Engineer: The target is an AraC effector-binding domain-containing protein from the Sinorhizobium/Ensifer group, with this sequence: MDAIYEIAERPAQRITGRLWDGTFVEAADGAIHRLIAETQEHRRRTHPRDHAALIGLSWNARPEGFSYLIGYVGEDRATFAAPEHMDLPAMRFATTMHHPEGGDVFVQYRKMFDWIAAAGYAVDTTHLHYREEYEAGFVSPSASSLRLMVPIR

The starting design is a 66-residue minibinder: MKRKIVFRVKITDTLFVDIFYLPEDITDEKVERLMEYIDLMLQLEVAILRKAGNTVTVRITAEPVN

How does it sit?

Analyst: All structures and binding effects here are computed predictions, not measurements. The binder's first helix makes most of the contacts. Its Leu34, Tyr37 and Ile38 cover the target patch from Phe24 to Ala28, while its Leu40, Met41 and Leu44 gather around target Tyr130 and nearby aromatic rings. Binder Lys30 and Asp39 form salt bridges with target Asp29 and Arg110, respectively.

Engineer: Binder Leu34 touches target Phe24 and Val25, and Tyr37 touches target Ala27, Ala28 and Phe106. What do L34H and Y37V do?

Analyst: The design ranks far worse, so the start remains the reference. No reliable pose emerges. A polar histidine on a hydrophobic patch could be responsible, as could losing the tyrosine ring.

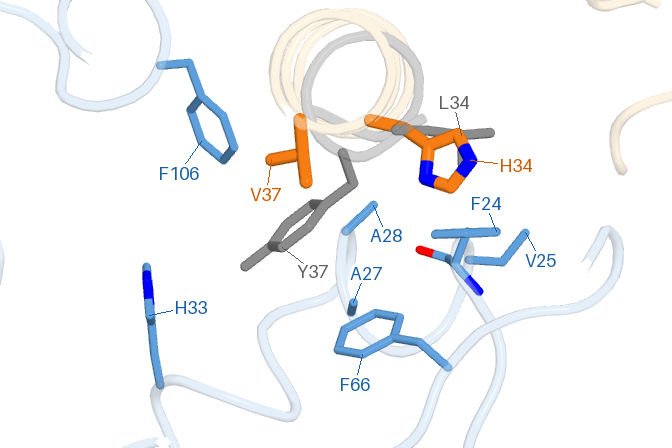
L34H and Y37V laid onto the starting pose, with old side chains gray, new ones orange, and target residues including Phe24, Val25 and Phe106 blue. Each close-up shows one of several predicted models, with close polar atoms joined by dashes; the discussion ignores those that don't recur across predictions.

Engineer: What about L34A alone, at that same Phe24 and Val25 patch?

Analyst: It ranks far better and becomes the reference. Ala34 touches only target Phe24, but binder Asp18, Phe20 and Ile26 gain contacts with target Pro63, Glu64 and Val25, respectively. The smaller side chain probably lets the binder settle closer.

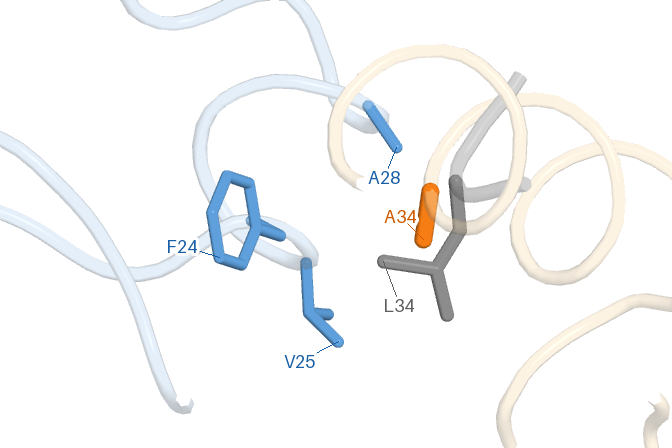
L34A beside target Phe24, Val25 and Ala28.

Engineer: And E36D with L44P? Binder Glu36 touches target Phe106 near the like-charged Asp104, while Leu44 meets target Phe113, Thr125, His129 and Tyr130.

Analyst: The predicted effect is positive, and both substitutions carry forward. Asp36 keeps the same neighbors. Pro44 gives up Thr125, while binder Met41 gains target Ser58, Trp59 and His129. A compact proline may help Met41 sit deeper, though neither substitution can be credited separately.

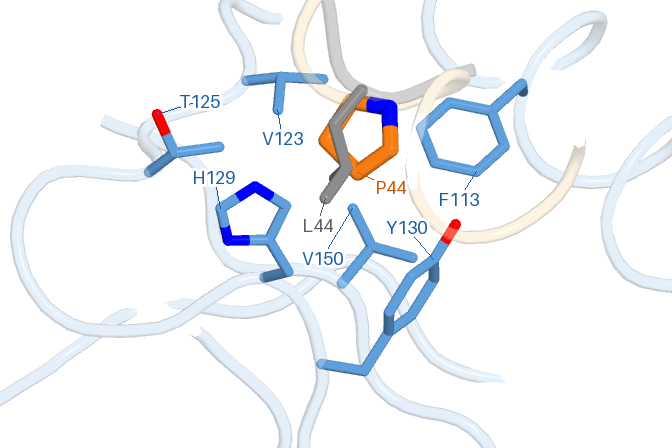
L44P among target Phe113, Thr125, His129 and Tyr130.

Engineer: Binder Arg33 rests against target Ala28 and Phe106, and Gln43 against target Phe113. How do R33L and Q43M fare?

Analyst: They rank about level with the reference, which stays. Leu33 keeps both contacts and Met43 adds target Tyr109 and Arg110. However, binder Met41 and Glu45 lose packing against target Trp59 and Thr125, perhaps offsetting the gain.

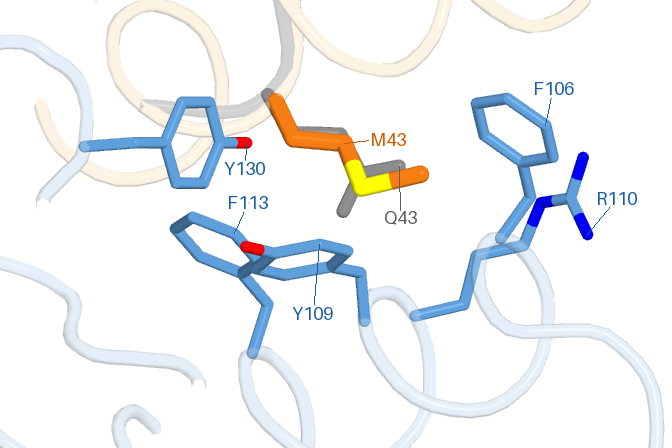
Q43M near target Tyr109, Arg110 and Phe113.

Engineer: Suppose Q43M comes with I48P, where the binder's isoleucine touches target Val123 and Thr125?

Analyst: The predicted effect is roughly neutral, so neither is kept. Met43 adds target Arg110, Pro48 retains only Val123, and binder Glu45 loses its hydrogen bond and packing with Thr125. Gains and losses may cancel again.

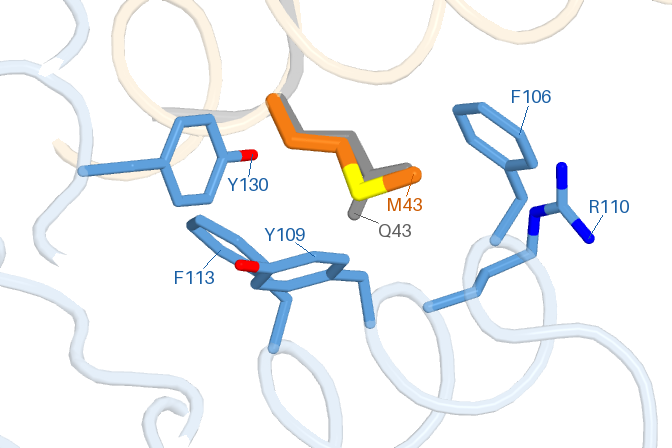
Q43M with target Phe106, Arg110 and Phe113.

Engineer: Binder Asp36 lies against target Phe106, close to target Asp104. What does D36S do?

Analyst: It scores about the same, and Asp36 stays. Serine keeps Phe106 and removes the like-charge pairing, while binder Arg33 loses Phe106. The repulsion seems to cost little.

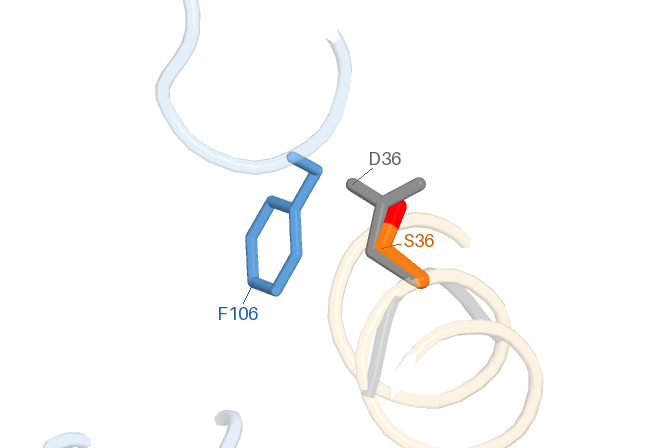
D36S beside target Phe106.

Engineer: What of L40I and Q43I? Binder Leu40 touches target Phe106, Tyr109 and Tyr130, with a backbone hydrogen bond to Tyr130, and Gln43 touches target Phe113.

Analyst: The ranking hardly moves, and the reference holds. Ile40 trades Tyr109 for target Arg110 and keeps the hydrogen bond, Ile43 keeps Phe113, and binder Asp36 gains a salt bridge to Arg110. Either aliphatic side chain apparently suits position 40.

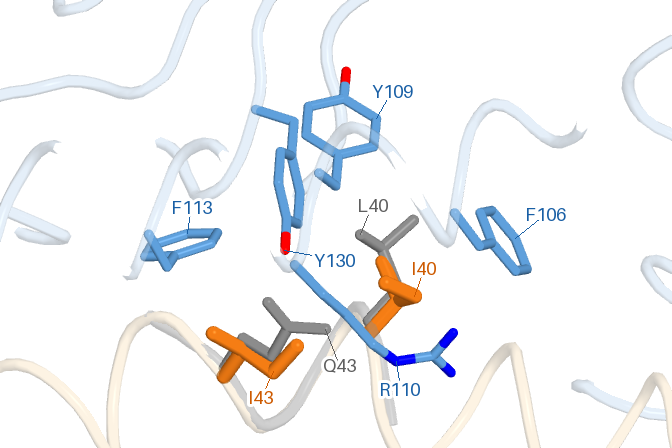
L40I and Q43I facing target Phe106, Phe113 and Tyr130.

Engineer: Binder Asp39 has the salt bridge to target Arg110. How does D39W compare?

Analyst: It is a comparable predicted binder and is not kept. Tryptophan lies against target Tyr109 and Arg110, while binder Glu45 loses its hydrogen bond to target His129. The ring's packing may replace what the charge pair offered.

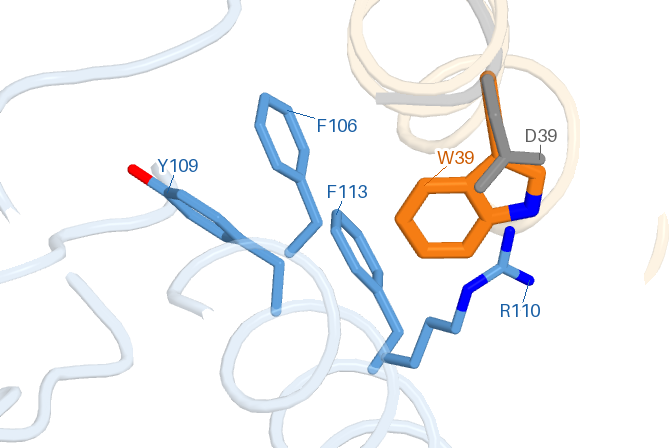
D39W near target Tyr109 and Arg110.

Engineer: On the binder's second strand, Phe20 contacts target Val25 and Glu64. What happens with F20I?

Analyst: It scores above the reference and replaces it. Ile20 only grazes target Phe24, Val25, Pro63 and Glu64, and binder Ile26 and Ala34 lose their contacts with Val25 and Phe24. The contacts don't explain the improvement.

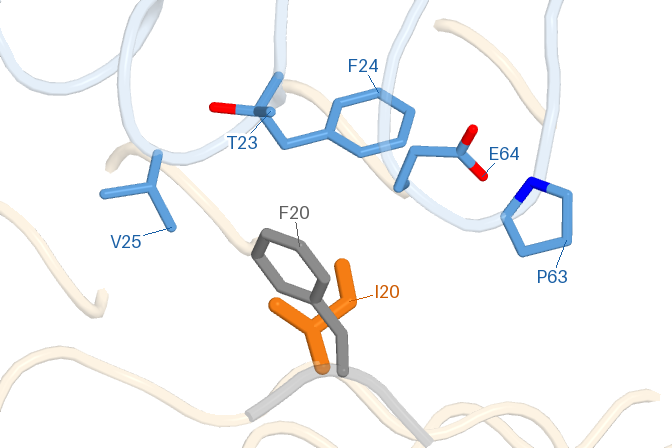
F20I with target Phe24, Val25, Pro63 and Glu64.

Engineer: Binder Glu45 hydrogen-bonds to target Thr125 and His129, and also leans on Thr125. And E45I?

Analyst: That is a poorer predicted binder, so Glu45 stays. Isoleucine merely brushes His129. Its side chain cannot accept hydrogen bonds, which likely explains the drop.

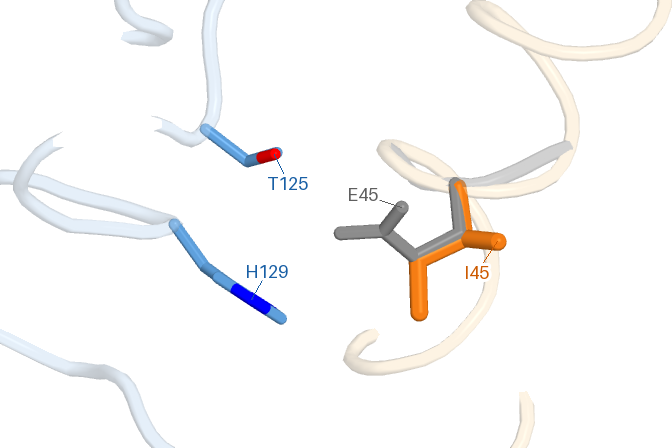
E45I beside target Thr125 and His129.

Engineer: Take D18L with I20S. Binder Asp18 touches target Pro63, and Ile20 has those light contacts around target Val25.

Analyst: The predicted effect is negative, and neither is retained. Leu18 still meets Pro63, but Ser20 has no lasting target contact. Losing hydrophobic bulk at position 20 may be the cost, though Leu18 could contribute.

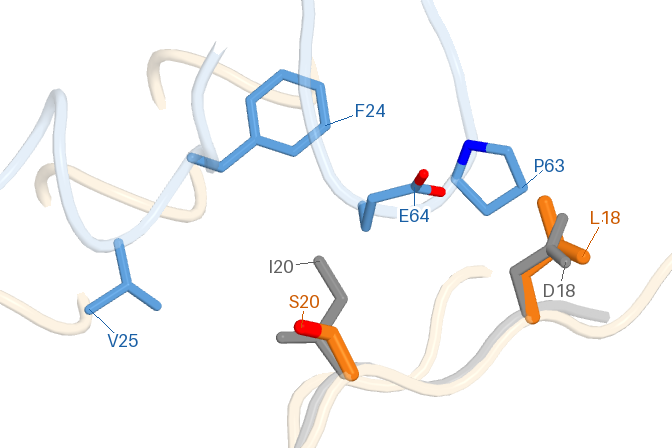
D18L and I20S near target Val25, Pro63 and Glu64.

Engineer: What if that Asp18, against target Pro63, changes alone through D18G?

Analyst: The design scores level with the reference, which stands. Glycine makes no consistent contact, suggesting that this touch on Pro63 is dispensable.

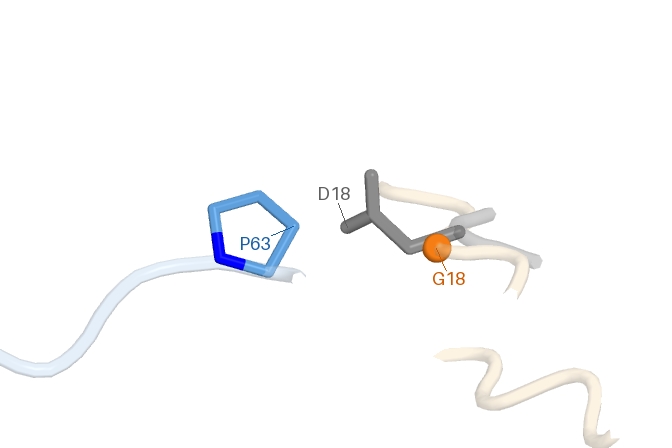
D18G beside target Pro63.

Engineer: Binder Lys30 lies against target Asp29 in a salt bridge. How does K30R rank?

Analyst: About the same, so Lys30 remains. Arginine preserves both the packing and the bridge, so either positive side chain appears to serve.

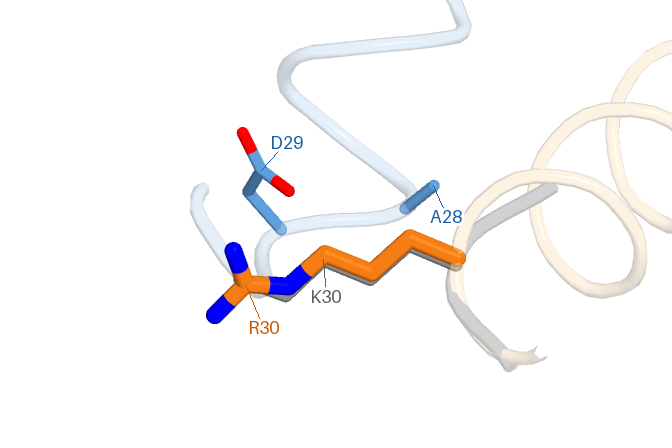
K30R with target Ala28 and Asp29.

Engineer: And D18Y with Q43S? Binder Asp18 touches target Pro63, and Gln43 now touches target Arg110 and Phe113.

Analyst: There is little predicted effect, and the reference is unchanged. Tyr18 keeps Pro63, while Ser43 keeps only Phe113. Both positions seem tolerant of size changes.

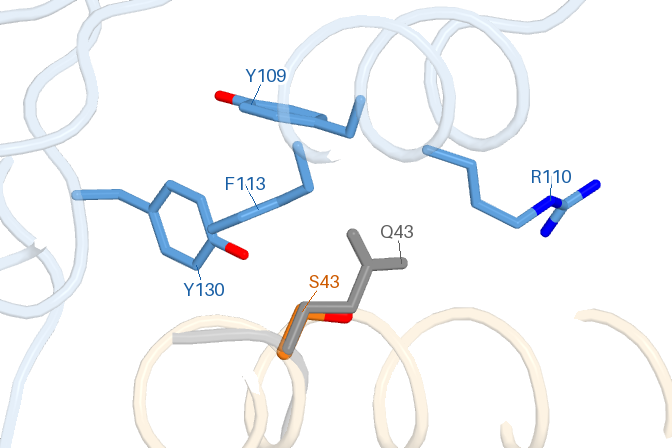
Q43S near target Arg110 and Phe113.

Engineer: Binder Asp36 still sits by target Phe106 and Asp104, and Asp39 pairs with target Arg110. What do D36F and D39P give?

Analyst: The design scores far below the reference and is dropped. Phe36 keeps Phe106, but Pro39 has no stable contact, binder Tyr37 loses Phe106, and binder Gln43 loses Arg110. Since D39W gave up the salt bridge without a penalty, proline may be distorting this stretch of helix. The bulk of Phe36 could also matter.

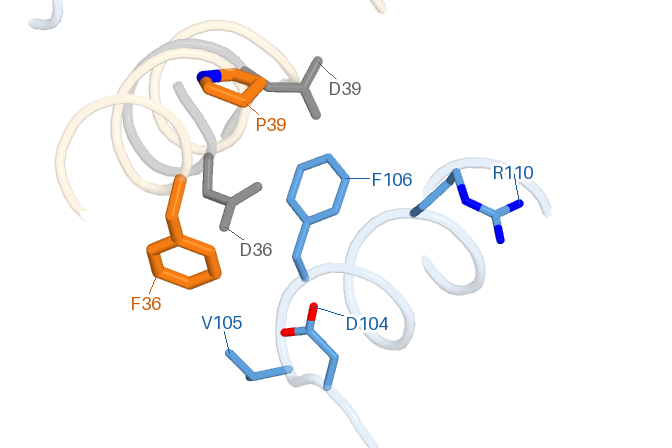
D36F and D39P facing target Asp104, Phe106 and Arg110.

Engineer: How about Q43L and K51H? Binder Gln43 meets target Arg110 and Phe113, while Lys51 touches target Tyr121 and Ala122 and hydrogen-bonds to the backbone of target Gly120.

Analyst: It ranks alongside the reference, without replacing it. Leu43 keeps both contacts, and His51 keeps only Ala122. The lysine's hydrogen bond probably contributes little.

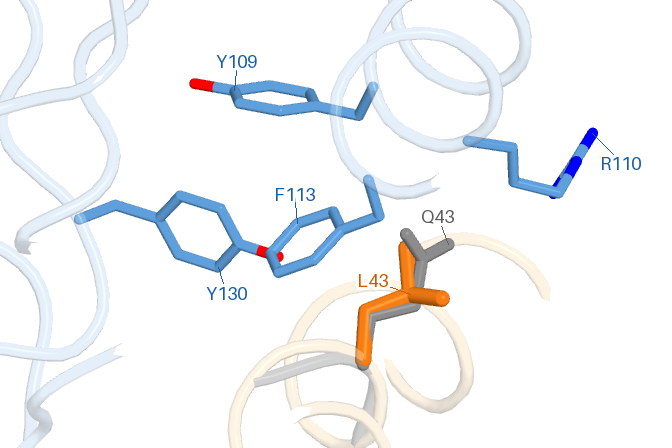
Q43L beside target Arg110 and Phe113.

Engineer: Binder Pro44 touches target Phe113, His129 and Tyr130, and Ile48 touches target Val123 and Thr125. What about P44Y with I48Y?

Analyst: It is a far poorer predicted binder and is set aside. Tyr44 adds target Ala61 and Thr125 plus a hydrogen bond to His129, and Tyr48 hydrogen-bonds to Thr125. Yet binder Met41 loses target Ser58 and His129, and binder Gln43 loses target Arg110. One or both rings may prop the helix away despite the added contacts.

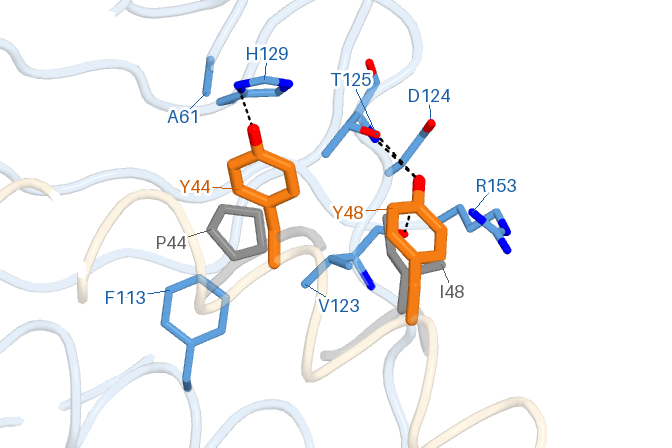
P44Y and I48Y among target Phe113, Val123, Thr125 and His129.

Engineer: Which design is best overall?

Analyst: The one carrying F20I, L34A, E36D and L44P. It ranks far better than the start, and its interface is confidently predicted. Its sequence is: MKRKIVFRVKITDTLFVDIIYLPEDITDEKVERAMDYIDLMLQPEVAILRKAGNTVTVRITAEPVN

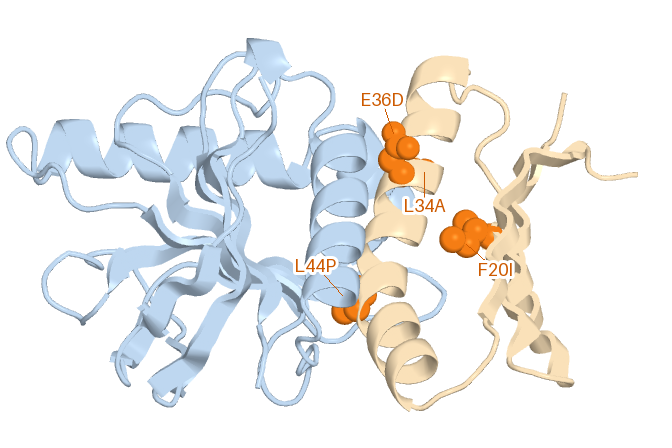
The final complex, with the target pale blue, the binder pale orange, and the side chains of F20I, L34A, E36D and L44P as orange spheres.

Engineer: What does this target want from a binder?

Analyst: The predictions favor a helix with a closely fitting hydrophobic face. Binder Tyr37, Leu40 and Met41 carry the modelled interface against target Phe24, Phe66, Phe106 and Tyr130, although none is varied alone. The clearest preferences on the binder are a small side chain at 34, isoleucine over phenylalanine at 20, and a hydrogen-bonding glutamate at 45. A compact residue at 44 also looks favorable, on the evidence of paired substitutions.

Binder positions 18 and 43 tolerate varied side chains, and 30 takes lysine or arginine. The combinations to avoid are His34 with Val37, Phe36 with Pro39, tyrosines at both 44 and 48, and, less severely, Leu18 with Ser20. Overall, the predictions seem to favor a snugly seated helix over extra contacts from larger side chains.